# Fitting a nanobody to the ribosomal silencing factor RsfS

A surface that mixes oily and charged groups asks two things of a binder: cover the nonpolar side chains, and leave no polar group buried without a partner. The ribosomal silencing factor RsfS from Verrucomicrobiota poses this problem across strands, helices and loops, where aromatic and aliphatic residues lie among exposed carboxylates. The binder here is a 114-residue nanobody.

Target sequence: MSTKTKAELKGEELLAICCKTLDDAKAENIVALDVRGVSSITNYLVLASALAEPHLRALRRDLDKALKDHKVKILGVDEGDFSGWAVVDAFDVMIHLFSPETRDTYKLEALWKDGVSVDVEKLLGA

Starting nanobody: QVQLVESGGGLVQVGGSLRLSCVVSGSFNDDDPIGWYRQAPGKRREMVADIISDDSLIYAGSVKGRFTISRDNAKKTSYLQMNNVKPEDTGVYYCRLLVGRWYWGQGTQVTVSS

Co-folded model of the target and the binder:
């Protein structure tokens, strides 16, 4: 039995859209984490690497468009793509975009080690 | 829900020192990453220094050895100690804090004069 509640796009559906957008745009090392048990701020995190700073800006623009096309409200976007670490806040999903240097320099894997990995290939192939 | 207020900017002579403060209010954790950025007129905003979890401190090459970032969690304040300042250090200095996403302060002006 399925009970449908009319609501904004969120949860795993939103996660899949974000991951698909990044994959289509050739982002590397896409990681999705379920943080519902460890974060009070969001339900899912997506981490992805750009190949270079211009690619980082393109990924952010592609995410903005995909979220807008699906009527997802963006709560905030960090204009700091100049820093090599940008965040797109779609409330239920927060997407962290990194230049290669930033991901290595900041040792960012340790920041979210307590999140539960979500199988991105399964999300994309579903 | 998080606000950052920078202070301590002003006029400083070449070779001098200045300490900037960033007071954070709202809901955040002591280990949330915090950093300092700057923007010279007509230039892009650039990283100056960041504190990431586990005491990882990152500095731009242009300020390494001259600037020191620190934080006092009891006062909910980050500091940027600027020593041996140069004309190229002139600009608006911003702090930012990562609580889910980046939050930015309004900036404080630093002007280095000879």
């Amino acid at each position: 039995m399925s009970t449908k509640t009319k609501a904004e796009l969120k949860g795993e559906e939103l996660l899949a859209i974000c991951c698909k957008t990044l994959d289509d745009a050739k982002a590397e090392n896409i990681v999705a984490l379920d943080v519902r048990g460890v974060s009070s701020i969001t339900n899912y995190l997506v981490l992805a690497s750009a190949l270079a700073e211009p690619h980082l800006r393109a990924l952010r623009r592609d995410l903005d468009k995909a979220l807008k096309d699906h009527k997802v409200k963006i709560l905030g976007v960090d204009e700091g793509d100049f820093s090599g670490w940008a965040v797109v806040d779609a409330f239920d999903v927060m997407i962290h975009l990194f230049s290669p240097e930033t991901r290595d320099t900041y040792k960012l894997e340790a920041l979210w080690k307590d999140g539960v990995s979500v199988d991105v290939e399964k999300l994309l192939g579903a | 829900q998080v606000q950052l207020v920078e202070s301590g900017g002003g006029l400083v002579q070449v070779g001098g020192s200045l300490r900037l403060s960033c007071v954070v209010s709202g809901s955040f954790n002591d280990d949330d990453p915090i950093g300092w950025y700057r923007q010279a007129p007509g230039k892009r905003r650039e990283m100056v220094a960041d504190i990431i979890s586990d005491d990882s401190l990152i500095y731009a090459g242009s300020v390494k050895g001259r600037f020191t970032i620190s934080r006092d969690n009891a006062k909910k304040t980050s500091y940027l100690q600027m020593n041996n300042v140069k004309p190229e250090d002139t600009g608006v200095y911003y702090c930012r804090l990562l609580v889910g996403r980046w939050y930015w302060g309004q900036g404080t002006q630093v002007t280095v004069s000879s």

All structures and effects on binding are computed estimates, and none has been tested by experiment.

Residues are numbered sequentially along each chain, without an antibody numbering scheme. Every mutation is in the nanobody, usually in one of its recognition loops, CDR1 to CDR3. Each trial is compared with the parent, the best design so far, and its mutations are discarded unless it becomes the new parent.

## 1. Position 98

The first mutation is L to N at position 98 in CDR3, where the leucine rests against the target's W85. Predicted affinity decreases. The variant has no reliable bound pose, so its contacts are unknown. Asparagine is close to leucine in size, but its amide is probably a poor partner for the indole surface.

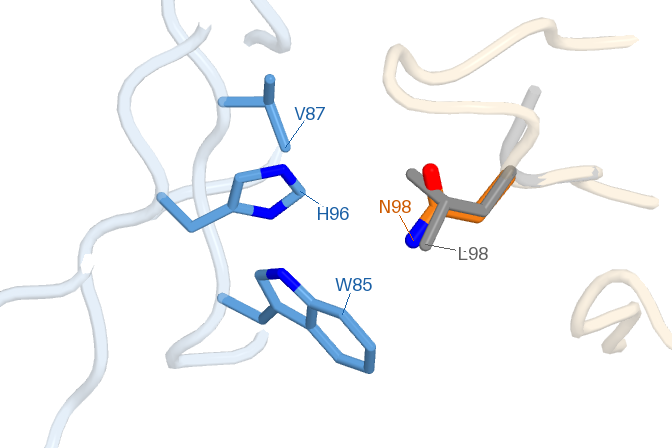
L to N at position 98, overlaid on the parent's pose near target W85, V87 and H96, with the old side chain gray, the new one orange and target residues blue. Here and below, any dashes link polar atoms that lie close in one sampled model; a bond that most other predictions lack is treated as absent in the text.

## 2. Positions 50 and 100

This trial combines D to Q at position 50 in CDR2 with G to F at position 100 in CDR3. D50 lies against the target's Y106 and hydrogen-bonds to it, while G100 only grazes target I41, V87, M94 and H96. The pair underperforms in silico, and its placement is uncertain. Glutamine may disturb the hydrogen bond, or the phenyl ring may fit badly; the effects cannot be separated.

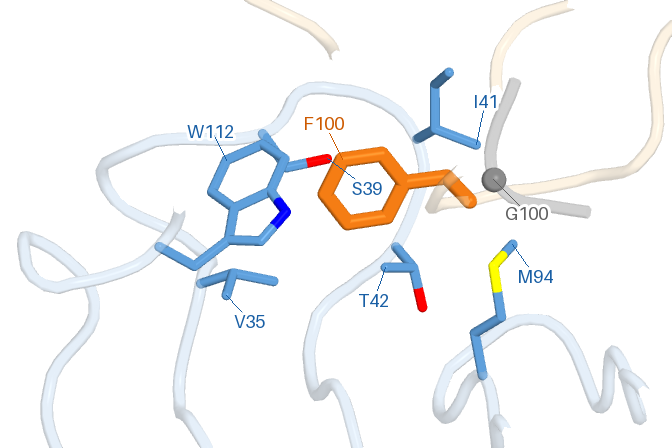
G to F at position 100, with target S39, I41, T42, M94 and W112.

## 3. Position 101

In CDR3, R to N at position 101 replaces an arginine that forms a salt bridge with target D89, hydrogen-bonds to the backbone of L75 and touches G76. Computed binding goes down. No dependable pose emerges, but a short, neutral amide would plausibly lack both the reach and the charge to pair with that carboxylate.

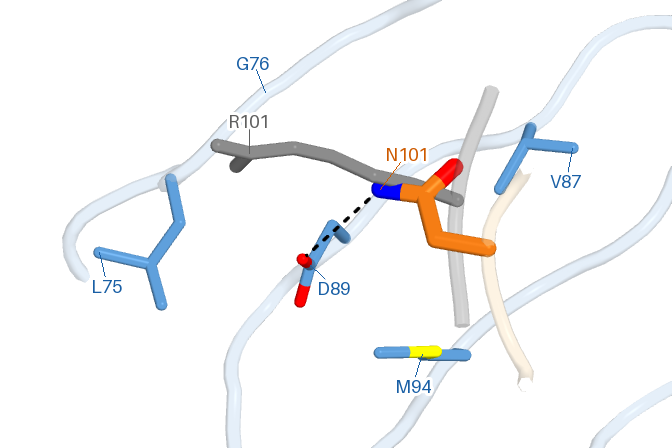
R to N at position 101, with target L75, G76, V87 and D89.

## 4. Position 58

The mutation I to D at position 58 alters a CDR2 residue that leans on the target's helical T105 and Y106. The variant ranks lower and does not settle into a clear pose. A likely cause is the loss of nonpolar contact, together with the cost of stripping water from a carboxylate.

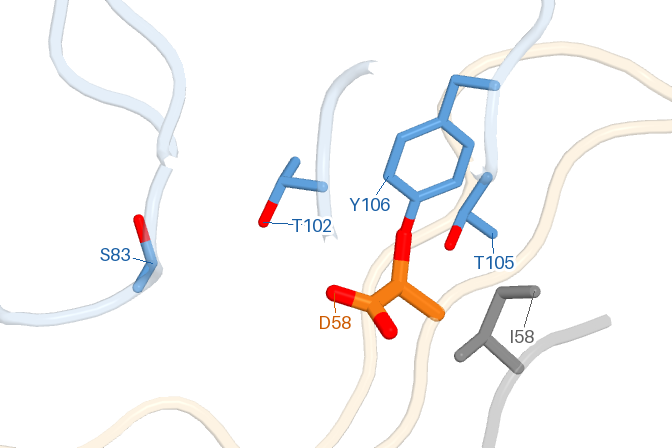
I to D at position 58, with target S83, T102, T105 and Y106.

## 5. Position 98

The leucine beside target W85 changes again, with L to S at position 98. The modelled interaction gets weaker, leaving the binding geometry unresolved. Serine and asparagine differ in size but are both polar, which suggests that this position needs a hydrocarbon surface.

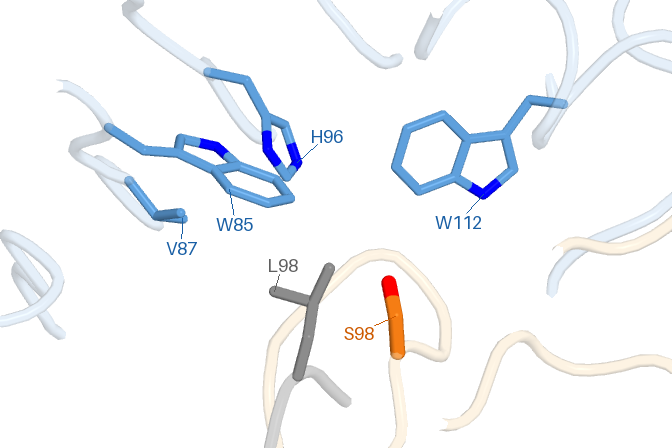
L to S at position 98, with target W85, V87, H96 and W112.

## 6. Position 102

The CDR3 tryptophan that also contacts target W85 undergoes W to S at position 102. Predicted affinity falls, and the complex cannot be modelled with confidence. Exchanging an indole for a small alcohol probably uncovers part of the target's strand surface.

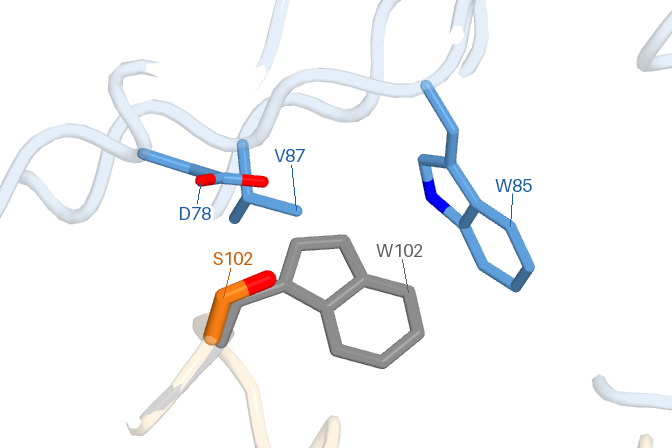
W to S at position 102, overlaid on the parent's pose near target D78, W85 and V87.

## 7. Positions 58 and 101

Here I to H at position 58 accompanies R to H at position 101. The isoleucine contacts target T105 and Y106, and the arginine pairs with target D89. This variant ranks lower, with no trustworthy pose. Histidine is more polar than isoleucine and, being mostly neutral, a poor stand-in for arginine, so either mutation could be responsible.

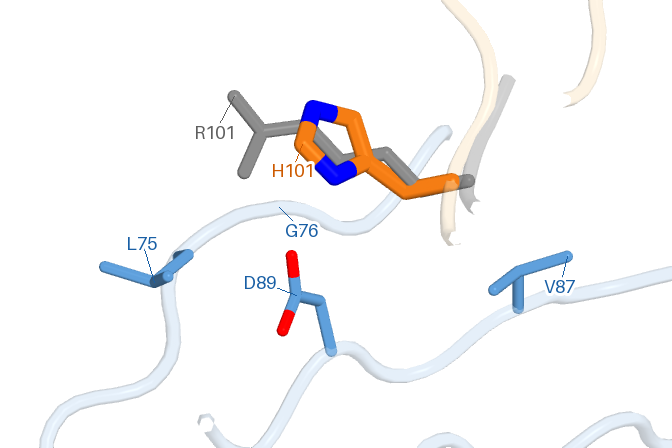
R to H at position 101, with target L75, G76, V87 and D89.

## 8. Positions 100 and 102

CDR3 receives G to E at position 100 and W to F at position 102. The glycine makes only glancing contact around target I41, and the tryptophan lies on target W85. Predicted affinity increases greatly, and this variant becomes the parent.

E100 hydrogen-bonds to target S39, lies along I41, T42 and L45, and makes a backbone hydrogen bond to H96. F102 covers target D78, W85 and V87. The pose also shifts: binder S53 and L98 reach target L111, and the backbone of binder V99 bonds to target W112, while binder R44 loses a salt bridge with target E53. Glutamate plausibly supplies a polar anchor and phenylalanine a compact fit, but neither can take the credit alone.

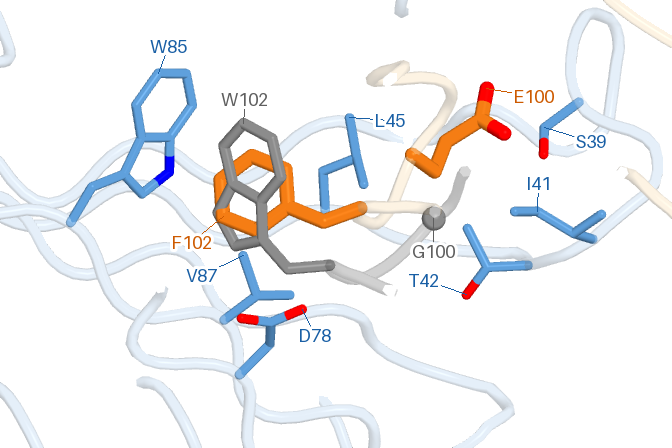
G to E at position 100 and W to F at position 102, with target S39, I41, T42, L45, D78, W85 and V87.

## 9. Positions 99 and 100

The next mutations are V to E at position 99 and E to Y at position 100. V99 bonds through its backbone to target W112, and E100 bonds to target S39. Computed binding goes down sharply, and no convincing pose remains. Moving the carboxylate one position along may put charge beside nonpolar residues while depriving S39 of its partner.

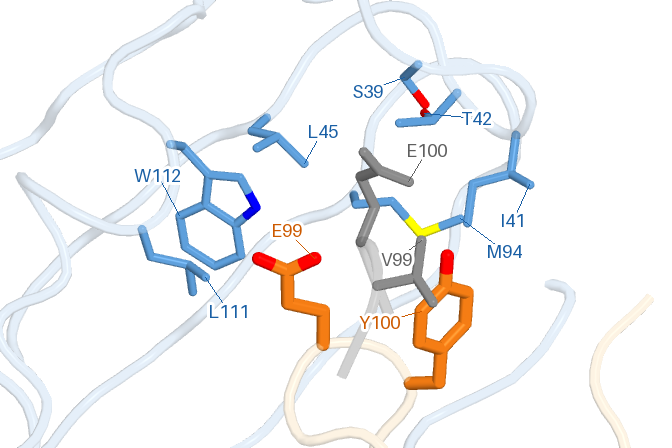
V to E at position 99 and E to Y at position 100, overlaid on the parent's pose near target S39, I41, L111 and W112.

## 10. Positions 96 and 102

This trial joins R to Y at position 96, at the base of CDR3, with F to L at position 102. Binder R96 skims target F82, W85 and Y106, whereas F102 sits on target D78, W85 and V87. The variant underperforms badly in silico and has no well-defined placement. Leucine may lack the flat face this patch prefers, though the tyrosine could also be disruptive.

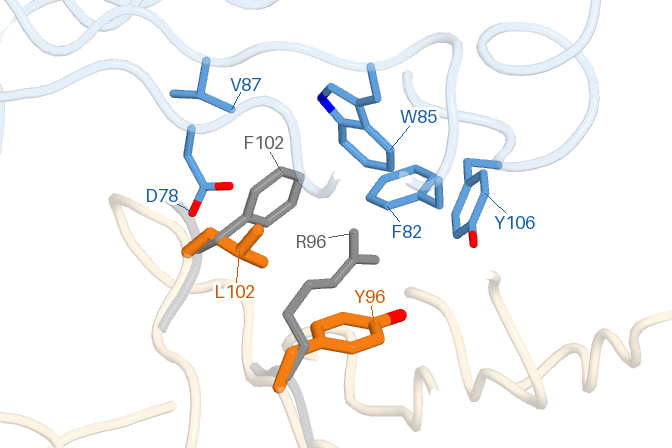
R to Y at position 96 and F to L at position 102, overlaid on the parent's pose near target F82, W85, V87 and Y106.

## 11. Position 32

In CDR1, D to S at position 32 changes an aspartate with no consistent target contact. The modelled interaction gets much stronger, and S32 is carried forward in the new parent.

The serine itself only brushes target L111. Elsewhere, binder I52 gains target T105, L98 gains L108 and E100 gains W112, while binder S53 and I58 lose contacts. The serine's own contact does not explain so large an effect. Removing a charge near the target's leucine, or relieving repulsion within the acidic CDR1, may let the loops seat better.

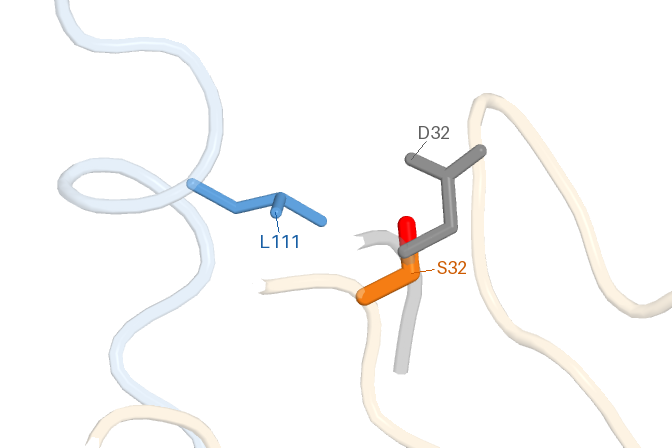
D to S at position 32, with target L111.

## 12. Positions 98 and 102

The mutations are L to Q at position 98 and F to S at position 102. L98 now touches target W85, L108 and L111, and F102 spans target D78, G80, W85 and V87. Predicted affinity decreases steeply, with the pose left in doubt. Both nonpolar neighbours of W85 become polar at once, consistent with the earlier single mutations at these positions.

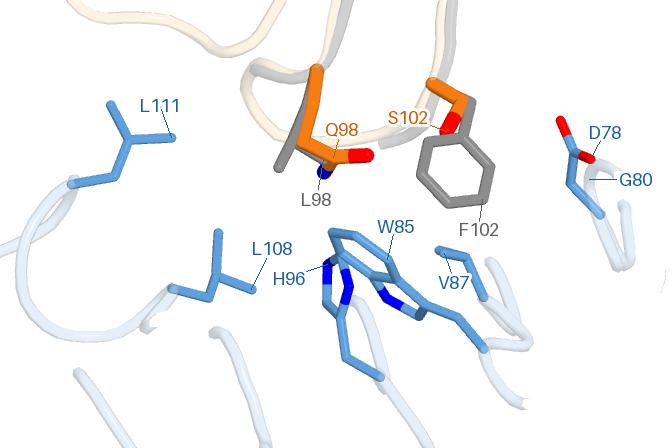
L to Q at position 98 and F to S at position 102, overlaid on the parent's pose near target W85, V87, L108 and L111.

## 13. Positions 32 and 52

Here S to D at position 32 is paired with I to M at position 52 in CDR2. The serine lightly touches target L111, and the isoleucine contacts target T105 and Y106. The variant ranks far lower.

D32 again has no steady partner, and M52 keeps only Y106. Binder L98 trades target L108 and L111 for W112, and binder M47 loses a backbone hydrogen bond to target D81. Undoing the mutation of trial 11 probably accounts for much of the drop, though methionine may contribute.

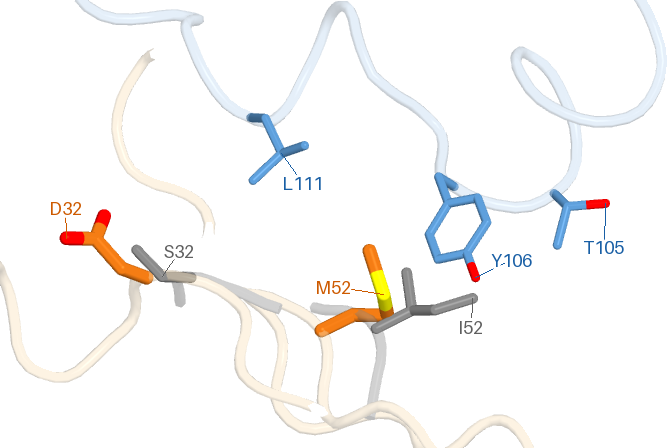
S to D at position 32 and I to M at position 52, with target T105, Y106 and L111.

## 14. Positions 52 and 100

This variant carries I to T at position 52 and E to Y at position 100. I52 rests on target T105 and Y106, while E100 hydrogen-bonds to target S39. Computed binding goes down.

T52 retains only Y106. Y100 occupies much the same site as the glutamate and keeps the backbone bond to target H96, but the bond to S39 disappears, as does that between binder V99 and target W112. Aromatic bulk may not compensate for these bonds, although the threonine clouds the comparison.

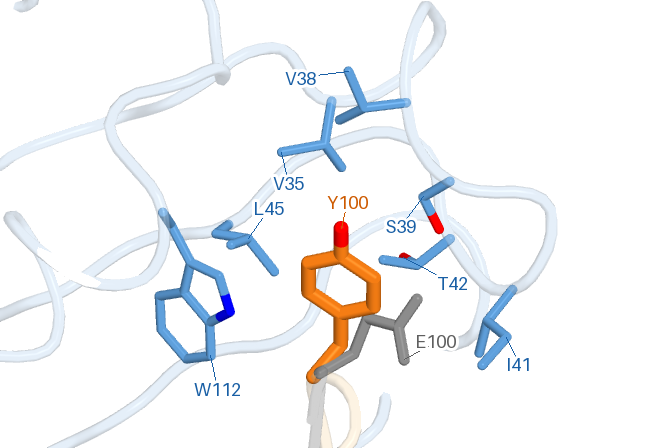
E to Y at position 100, with target S39, I41, T42, L45 and W112.

## 15. Positions 50 and 99

The trial combines D to Y at position 50 with V to L at position 99. D50 hydrogen-bonds to target Y106, and the V99 backbone to target W112. The modelled interaction gets much weaker, and no reliable arrangement is found. A bulky ring in place of aspartate could crowd Y106, but this trial alone cannot exclude an effect of the leucine.

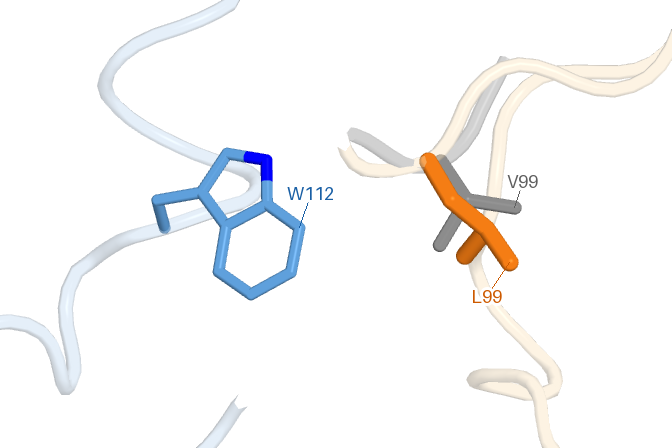
V to L at position 99, with target W112.

## 16. Positions 99 and 103

In CDR3, V to I at position 99 comes with Y to R at position 103. The valine's backbone bonds to target W112, and the tyrosine just reaches target I41. Predicted affinity decreases markedly.

The pose shifts. I99 lies against target L111 and W112 without the backbone bond, R103 finds no lasting partner, and binder Y37 and M47 lose target D81. Either mutation may have displaced the loop, and the added nonpolar contact does not appear to repay the lost bonds.

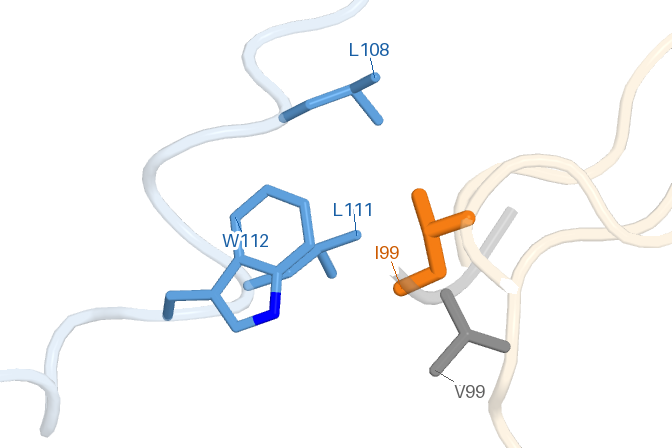
V to I at position 99, with target L108, L111 and W112.

## 17. Position 102

The single mutation F to M at position 102 replaces the ring covering target D78, G80, W85 and V87. The variant ranks far below the parent.

M102 keeps D78 and W85 but loses G80 and V87. The framework also loses contacts, including those of binder Y37 and M47 with target D81. Since methionine is nonpolar too, shape is the likely issue: a rigid, flat ring seems to fill this site better than a flexible chain.

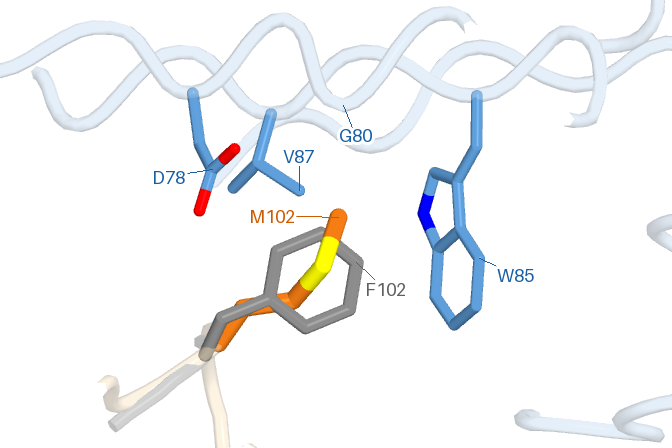
F to M at position 102, with target D78, G80, W85 and V87.

## 18. Positions 98 and 101

This trial pairs L to V at position 98 with R to K at position 101. L98 contacts target W85, L108 and L111, while R101 by now rests only on target M94. The variant outperforms the parent in silico and replaces it.

V98 touches only W85. K101 lies along target I41 and M94 and restores the salt bridge to D89, and binder E100 regains target L45. The ion pair is a plausible source of the gain, with valine preserving nonpolar contact, but neither mutation is tested alone.

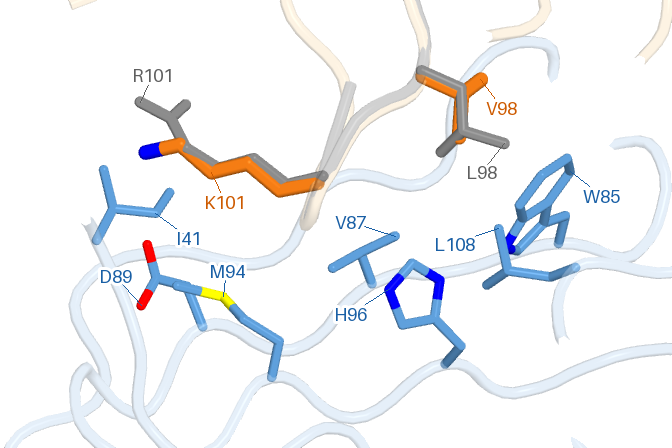
L to V at position 98 and R to K at position 101, with target I41, W85, V87, D89 and M94.

## 19. Positions 31 and 99

In CDR1, D to F at position 31 is combined with V to L at position 99 in CDR3. D31 grazes target L111 and K113, while V99 touches target W112 and bonds to it through the backbone. Predicted affinity is essentially unchanged, so the parent stays.

F31 makes only marginal contact with L111. L99 keeps the backbone bond but loses the packing against W112. Leucine seems tolerable here, which points toward the tyrosine at position 50 as the larger problem in trial 15, although the parents differ.

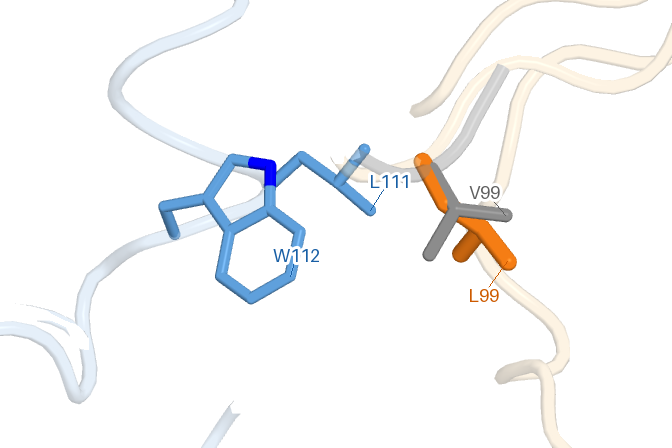
V to L at position 99, with target L111 and W112.

## What RsfS asks of a binder

The best design comes from trial 18. It carries S32, V98, E100, K101 and F102, has a confidently modelled interface, and ranks far above the starting nanobody.

Final nanobody: QVQLVESGGGLVQVGGSLRLSCVVSGSFNDDSPIGWYRQAPGKRREMVADIISDDSLIYAGSVKGRFTISRDNAKKTSYLQMNNVKPEDTGVYYCRLVVEKFYWGQGTQVTVSS

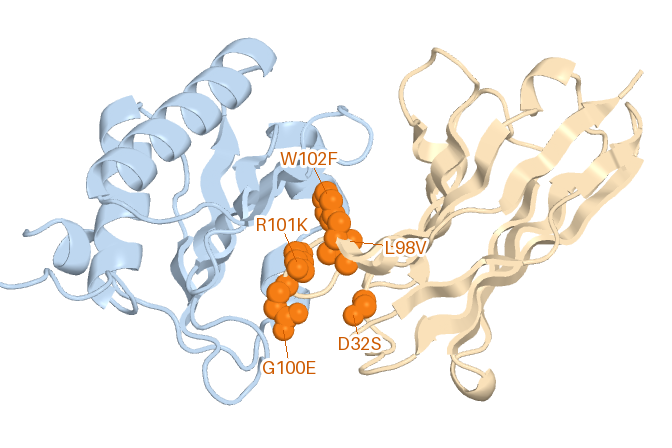
The final complex, with the target pale blue, the binder pale orange and side chains that differ from the start as orange spheres.

The predictions favor an interface carried largely by CDR3. Over the target's W85, they prefer an aliphatic residue at binder position 98 and an aromatic ring at 102, where phenylalanine also covers target V87. Beside this nonpolar centre, they favor glutamate at binder position 100 to bond with target S39, and a long cation at 101, best modelled as lysine, to pair with target D89. Several of these choices arrive in pairs, so their individual worth is uncertain.

Around CDR3, the favored design keeps binder D50 and I52 against target Y106, the backbone of binder V99 bonded to target W112, and framework contacts along target D78 to F82. Binder position 32 fares much better in silico as serine than as aspartate, despite making almost no contact.

The predictions argue against polar residues at binder position 98, serine or a flexible chain at 102, a short neutral residue at 101, and aspartate at 32 or 58. Aromatic residues at 50 or 100 also appear unfavorable, though they are tested only alongside other mutations.